# Reading a nanobody interface with a plasmid maintenance system killer protein

The starting design is a nanobody (VHH) that sits against a patch of helices and connecting loops on a bacterial plasmid maintenance system killer protein. All structures and outcomes here are computed, and none comes from a measurement.

Target sequence: MTNFSVTLYVIRKGEEQELDKKYRDKRTEAFANGEFVSNFQGFSRQAEKRLEILEAATSKEILMMLPSNHFEALGGDRKSQYSIRINKQWRICFEWPDEEPKPFNIEITDYH

Starting nanobody: EVQLVESGGGLVQPGRSLTLSCAASGFTLNVIAMGWYRQAPGKQRELVAAIDSQGFIIADSVKGRFTISRDNAKNSIYLQMNSLRPEDTALYYCARYVKLRSGPYEFVWGQGTQVTVSS

Computed backbone of the complex, before any changes:
Amino acid sequence: MTNFSVTLYVIRKGEEQELDKKYRDKRTEAFANGEFVSNFQGFSRQAEKRLEILEAATSKEILMMLPSNHFEALGGDRKSQYSIRINKQWRICFEWPDEEPKPFNIEITDYH
Amino acid sequence: EVQLVESGGGLVQPGRSLTLSCAASGFTLNVIAMGWYRQAPGKQRELVAAIDSQGFIIADSVKGRFTISRDNAKNSIYLQMNSLRPEDTALYYCARYVKLRSGPYEFVWGQGTQVTVSS
Repeated sequence: MTNFSVTLYVIRKGEEQELDKKYRDKRTEAFANGEFVSNFQGFSRQAEKRLEILEAATSKEILMMLPSNHFEALGGDRKSQYSIRINKQWRICFEWPDEEPKPFNIEITDYH
Repeated sequence: EVQLVESGGGLVQPGRSLTLSCAASGFTLNVIAMGWYRQAPGKQRELVAAIDSQGFIIADSVKGRFTISRDNAKNSIYLQMNSLRPEDTALYYCARYVKLRSGPYEFVWGQGTQVTVSS
């Protein structure tokens, strides 16, 4: 019996990289799958709504047209990322290259 | 099914004002946002203004001259366009972003109303 684990590498600009994940961290992934995340309990309904809007969007333009998203292109350590707000303190951050149909590395994070 | 009907477009001189209206007929869906887009010949469609339950956006190119409002009782939104300029000439579309009952999010678009600003 032979079992192989195959890691797919995506080479970008001459570098090897692991495939991008849909969710950046385990707590965001757990929350997206309907699991309880204690850190999010105070705003879980707001976060669910905002995450649903993000994952249903077919383009960044849709996110930009919703005033309550407060869509923002981030800079500094988060260059290449965008955010939409859950509330005054919490955001959903994500990457969305121009050529890609969906966002990657989605993260619910305390960002104020 | 929802239909969006724009009205209020026309030919006006620079510096004048117009009010665009957009009425929805049919059922009120779960409306996420509503707005106005415009498209000039040879250009991409661009957002002019949008409104949702928490606020509004006005595009930088028309800020200070255009305002968006809504009348929930009439299921309508309005675009007040003041100090019109020739570069505001475009086909203006009303749009709604809605969530279907158990299904996808969807744009609903009107047919558009022409605004032409020329001397």

Numbering is sequential along each chain, with no antibody scheme. Target residues are always labelled as such, and all others are the binder's.

In CDR2, A50, D52 and I57 gather around target P67. D52 also hydrogen-bonds to the backbone and side chain of target S68, which Q54 touches. A50 and the framework residues Y37 and L47 meet target M65, while I32 in CDR1 rests on target L66.

In CDR3, Y97 covers target I62 and L66, and F107 covers target I62 and M65. Y105 lies along target E52, I53 and A56, and K99 forms a salt bridge with target E52. Each candidate is made from and compared with the baseline, meaning the best design so far.

## The CDR2 and CDR3 contact patches

The first candidate combines A50M, D52S and F56W in CDR2, and predicted affinity decreases sharply. No reliable pose emerges. Methionine may crowd target M65 and P67, and serine may lose aspartate's hydrogen bonds to target S68, but neither effect can be separated from that of enlarging the peripheral F56.

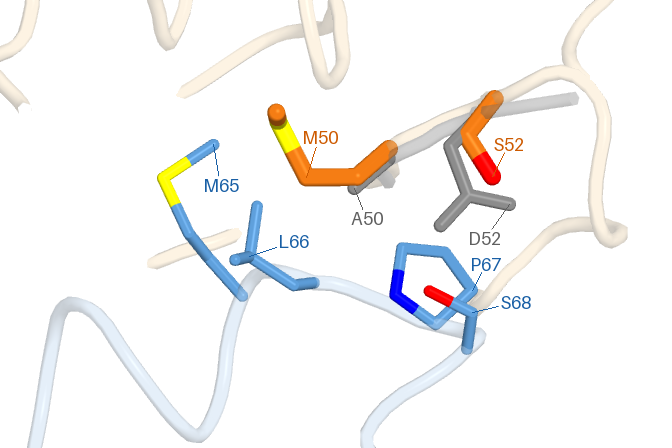
D52S and A50M overlaid on the baseline pose near target M65, L66, P67 and S68, with old side chains gray, new ones orange and target residues blue. Each close-up shows one of several predicted models, with close polar atoms joined by dashes; the description keeps to bonds found in a majority of the models.

With Y105L alone in CDR3, the modelled interface deteriorates severely. Tyrosine spans target E52, I53 and A56, whereas the leucine variant cannot be placed with confidence. In this sequence background, the broad ring seems to help seat the loop.

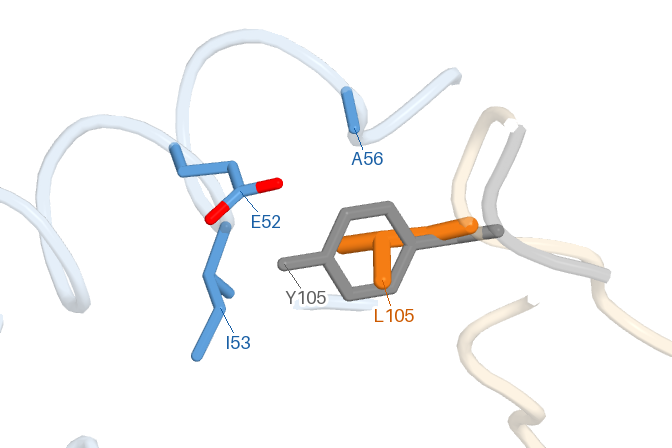
Y105L beside target E52, I53 and A56.

## Around target P67

Pairing I32M in CDR1 with I57Y in CDR2 increases predicted affinity. M32 keeps the contact with target L66, and the larger Y57 reaches target M64 as well as P67. Nearby, A33 picks up target M65 and L47 picks up target M64. Wider coverage of this nonpolar stretch is a plausible cause, and both substitutions enter the baseline.

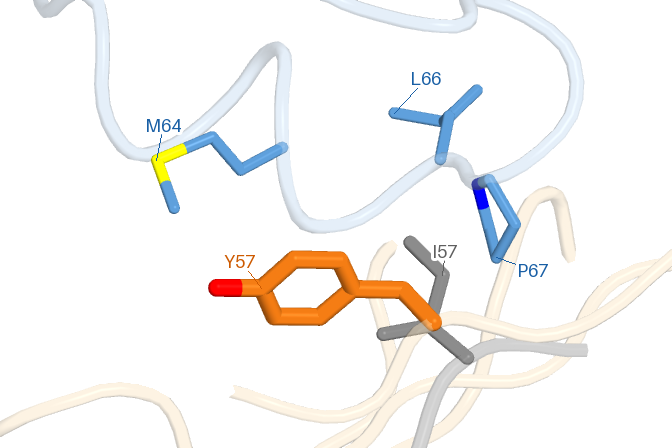
I57Y with target M64, L66 and P67.

Next comes Y57M, and predicted affinity decreases. Methionine still meets target P67 but loses target M64. That suggests a flat, rigid ring bridges the two better than a flexible chain does, and Y57 stays.

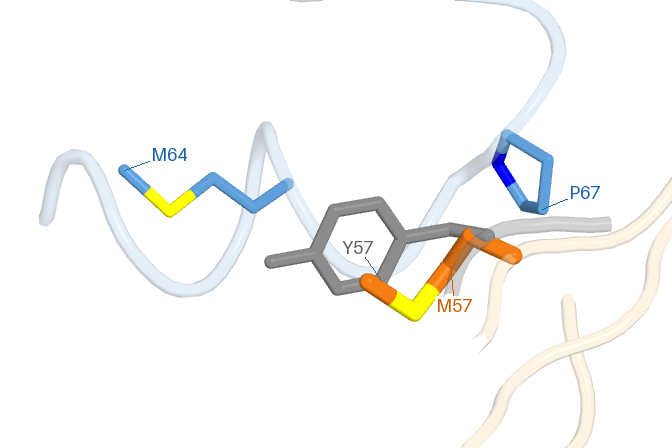
Y57M next to target M64 and P67.

A50L, also in CDR2, makes the modelled interface deteriorate. Alanine touches target M65 and P67, while leucine keeps only the former. New contacts appear, including a hydrogen bond from Q54 to target H70, but A33 loses target M65 and L66, and L47 loses target M64. The extra bulk probably props neighbouring residues off the surface.

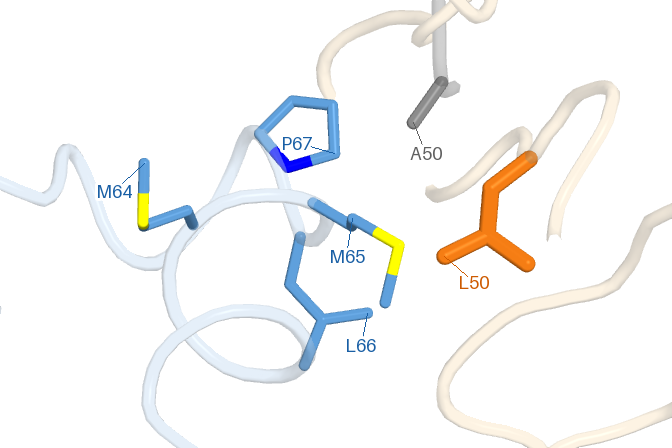
A50L among target M64, M65, L66 and P67.

When D52S is combined with F56E, predicted affinity decreases steeply. There is no dependable pose to inspect. F56 only grazes target P67 in the baseline, so losing the D52 hydrogen bonds to target S68 is the more obvious suspect, though the new charge at 56 could contribute.

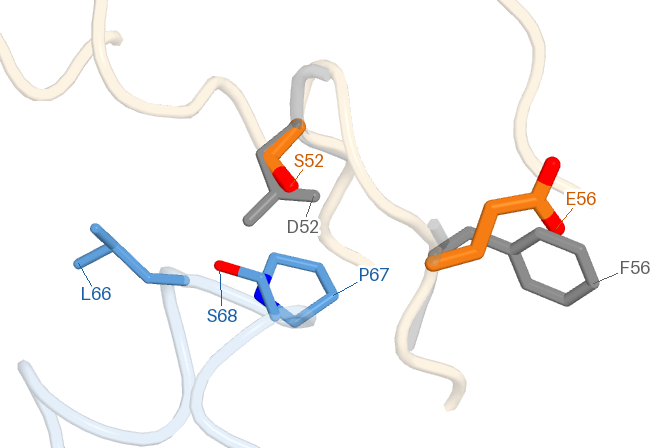
D52S and F56E overlaid on the baseline pose near target L66, P67 and S68.

## CDR3 and the surface around target A56 and I62

A candidate carrying I51L and F56H in CDR2 plus Y97I in CDR3 improves the modelled interface. Positions 51 and 56 remain at the fringe of target P67. I97 keeps target I62 and L66 and adds target M65, a nonpolar cluster that should suit a compact, branched side chain.

Elsewhere, Y105 gains a backbone-to-backbone hydrogen bond with target A56, P104 meets target T58, and framework R45 forms a salt bridge with target E61. In exchange, M32 leaves target L66, and L47 and Y57 leave target M64. The contacts point toward CDR3, but no substitution is isolated, and all three are carried forward.

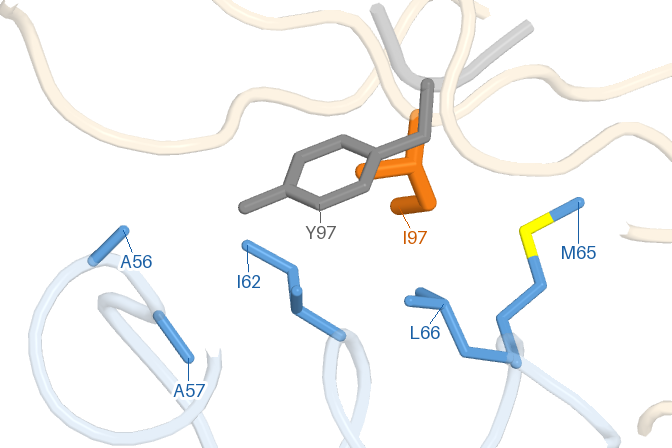
Y97I with target A56, A57, I62, M65 and L66.

Y105L is now tried on this baseline, and predicted affinity increases. Tyrosine here touches target I53, A56 and I62, whereas leucine touches target A56, A57 and I62 and preserves the backbone hydrogen bond. M32 takes up target I53, and K99 regains its salt bridge to target E52 as the R45 bridge disappears.

The same substitution is very damaging in the starting design. A reasonable inference is that the intervening substitutions reseat CDR3, so that a loop held by its backbone no longer needs the ring. L105 joins the baseline.

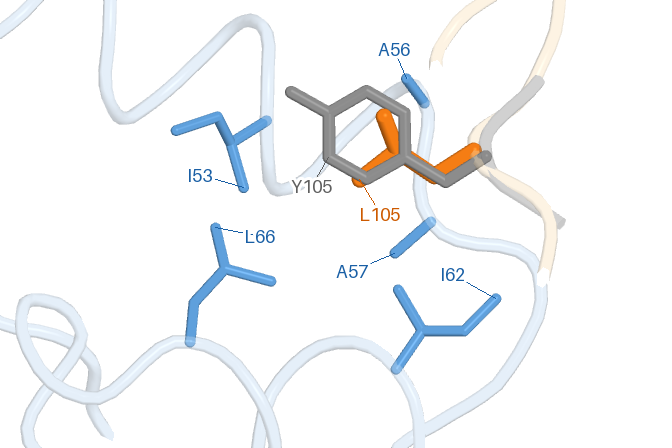
Y105L with target I53, A56, A57, I62 and L66.

## Across the footprint, from target S68 to E52

Together, A33F in CDR1 and D52S and Y57L in CDR2 cause a large decrease in predicted affinity. The binder's position becomes uncertain. Phenylalanine may not fit where alanine sits against target M65 and L66, and the other two substitutions alter residues that hold target P67 and S68.

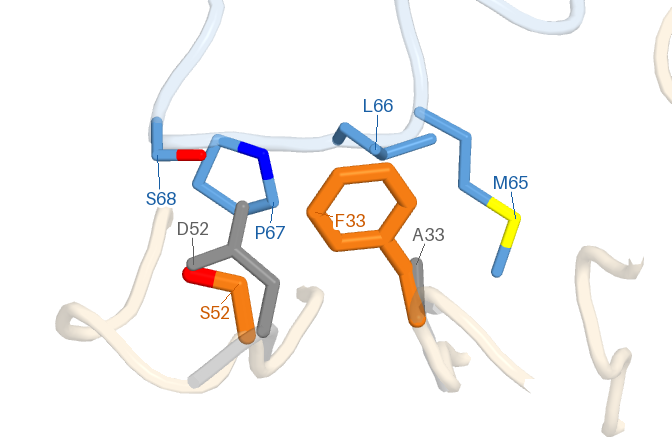
D52S and A33F overlaid on the baseline pose by target M65, L66, P67 and S68.

With D52S and K99R, the modelled interface deteriorates badly. The nanobody adopts another pose, in which S52 hydrogen-bonds to target S59 instead of S68. R99 finds no stable partner to replace lysine's salt bridge with target E52. Changing polar contacts in both loops at once may remove what keeps the nonpolar surfaces aligned.

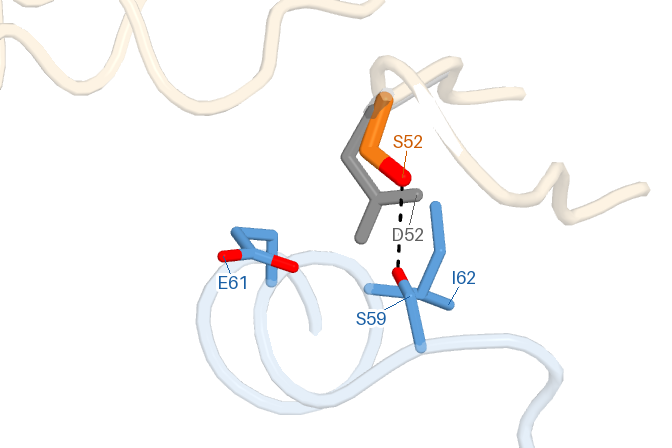
D52S in superimposed binders, with target S59, E61 and I62.

G55P and H56F in CDR2 come with I97L in CDR3, and predicted affinity decreases greatly. No trustworthy pose is available to explain it. G55 and H56 only skim target P67, but proline could distort the loop by restricting its backbone. Leucine's different branching might also fit target I62, M65 and L66 less well.

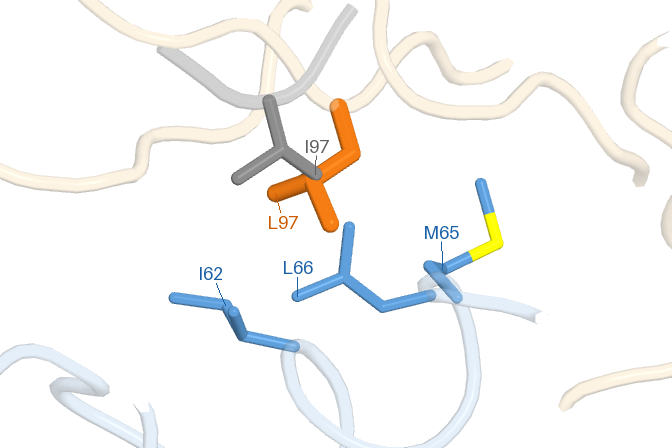
I97L against target I62, M65 and L66.

Combining D52S with the CDR3 substitutions A95S and L105I makes the modelled interface deteriorate sharply. The binder docks differently, leaving S52 loosely near target S59 and E61. The polar S95 retains little of alanine's contact with target M65, and residue 105 moves from target A56, A57 and I62 to target M64. Both loops seem to lose their footholds.

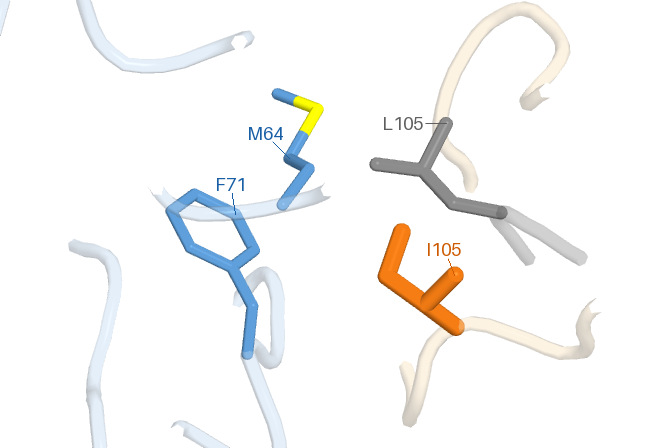
L105I in superimposed binders, with target M64 and F71.

For A50V, A95I and L105V, the decrease in predicted affinity is also large. The pose slips: V50 only brushes target P67 and its neighbours, I95 loses target M65, and V105 touches target E52 and A56 without the backbone hydrogen bond. A33 and I97 lose packing too. Branched side chains may be too bulky for the two alanine sites, although shortening residue 105 could share the blame.

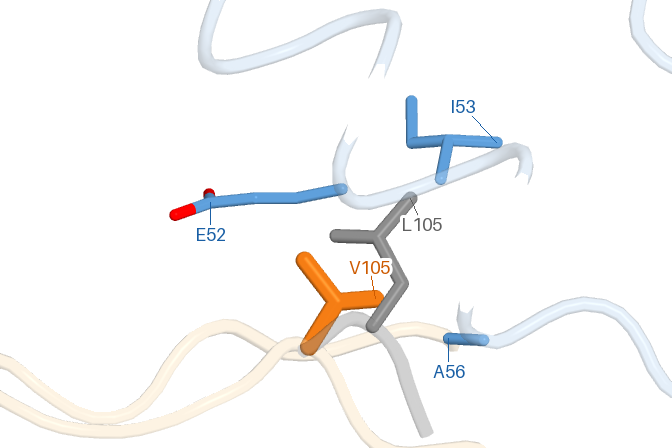
L105V in superimposed binders, with target E52, I53 and A56.

Under A95M and K99R, both in CDR3, the modelled interface deteriorates heavily. Yet M95 still meets target M65, and R99 keeps the salt bridge to target E52 while adding packing there and on target A56. R45 also regains target E61. A33 does lose target M65 and Q54 its packing on target S68, but the contacts do not explain so large a decline.

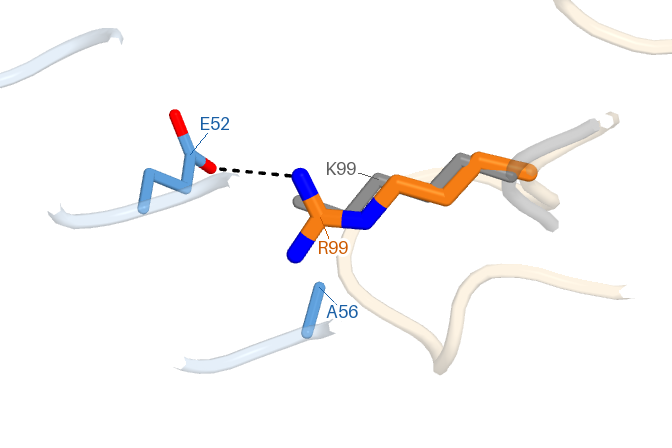
K99R beside target E52 and A56.

Introducing L51Q and D52I in CDR2 with R96K in CDR3 decreases predicted affinity steeply. The complex rearranges, and positions 51 and 96 lose their faint contacts with target P67 and M65, respectively. I52, whose side chain cannot hydrogen-bond, leaves target S68 for target E61 and I62. This fits a role for aspartate in setting the orientation.

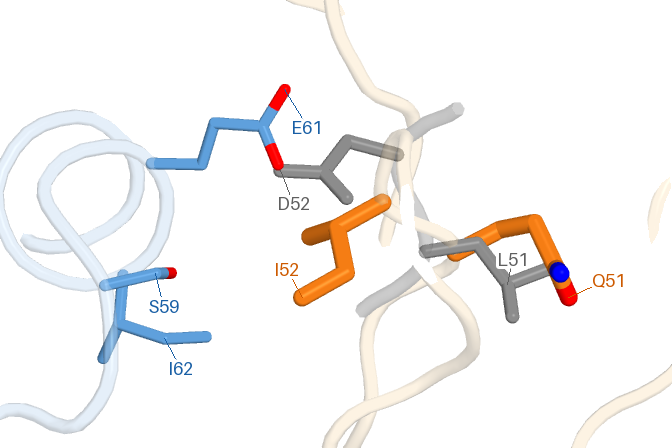
D52I and L51Q in superimposed binders, with target S59, E61 and I62.

G55Y on its own leaves predicted affinity essentially unchanged. Where this CDR2 glycine hardly reaches target P67, tyrosine lies against target P67, S68 and H70, while Q54 loses its packing on target S68. The gain and loss may cancel, and the baseline keeps glycine.

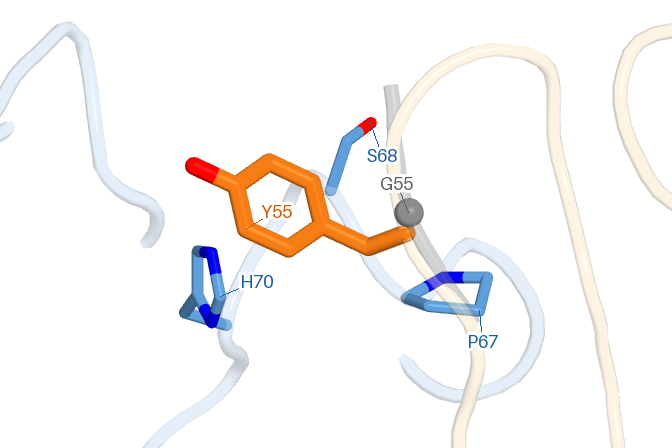
G55Y near target P67, S68 and H70.

The combination of D52S, I97L and L105Y brings a severe deterioration of the modelled interface. The nanobody settles in another orientation, with S52 hydrogen-bonded to target S59 and touching target I62. L97 and Y105 both abandon their former partners for target M64. As with the other D52S candidates, losing the hold on target S68 is a possible cause.

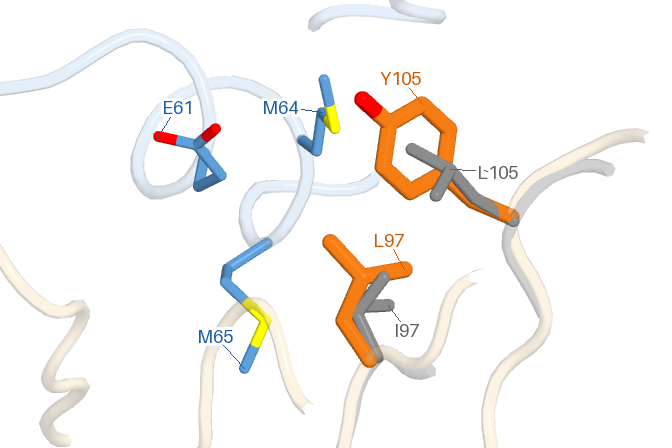
L105Y and I97L in superimposed binders, with target E61, M64 and M65.

## CDR3 against the target helices

After the single substitution F107I, predicted affinity decreases. Phenylalanine lies across target E61, I62 and M65, but isoleucine makes only glancing contact with the latter two. The R45 salt bridge to target E61 returns, apparently without making up for the ring's reach.

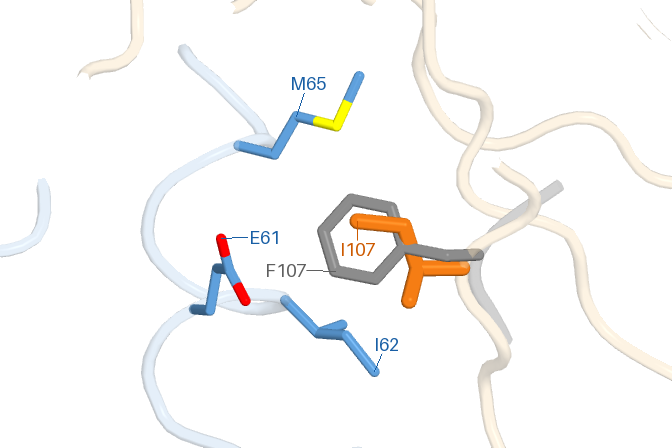
F107I against target E61, I62 and M65.

With M34G in CDR1 and K99H and G103N in CDR3, the modelled interface deteriorates. Histidine, shorter than lysine and mostly neutral, loses the salt bridge to target E52. Positions 34 and 103 stay marginal, near target M65 and A56 respectively, and A33 loses target M65. The missing charge pair is a likely factor, though glycine at 34 could also loosen the fold beside A33.

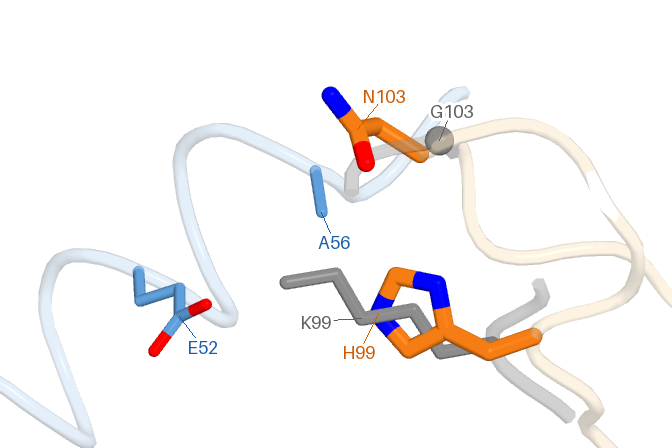
K99H and G103N near target E52 and A56.

## What this target wants from a binder

The best design overall is the baseline reached with the second Y105L candidate. It carries I32M, I51L, F56H, I57Y, Y97I and Y105L, its interface is modelled with confidence, and its predicted affinity is far higher than that of the start.

Its sequence: EVQLVESGGGLVQPGRSLTLSCAASGFTLNVMAMGWYRQAPGKQRELVAALDSQGHYIADSVKGRFTISRDNAKNSIYLQMNSLRPEDTALYYCARIVKLRSGPLEFVWGQGTQVTVSS

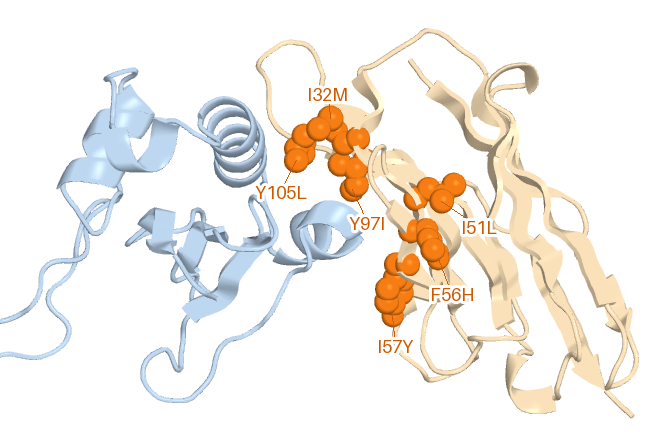
The whole final complex, with the target pale blue, the binder pale orange and side chains that differ from the start as orange spheres.

The predictions favor a close nonpolar fit over target I62, M65 and L66. Isoleucine at 97 and an aromatic ring at 107 supply much of it, supported by Y37 and L47. Alanine is favored at 33, 50 and 95, although only position 50 is tested alone. Beside target P67, tyrosine at 57 does better than methionine. Leucine is preferred at 105 in the background where that residue's backbone already bonds to target A56.

Around this core, the predictions favor aspartate at 52 to hydrogen-bond with target S68, and lysine at 99 to pair with target E52. Every candidate that replaces D52 fares far worse and loses or changes its pose, and every one that replaces K99 also falls behind, though all carry other substitutions.

The models argue against adding bulk at the alanine sites, trimming the ring at 107 or giving up those polar contacts. Extra contacts at the rim, as at position 55, need not raise predicted affinity.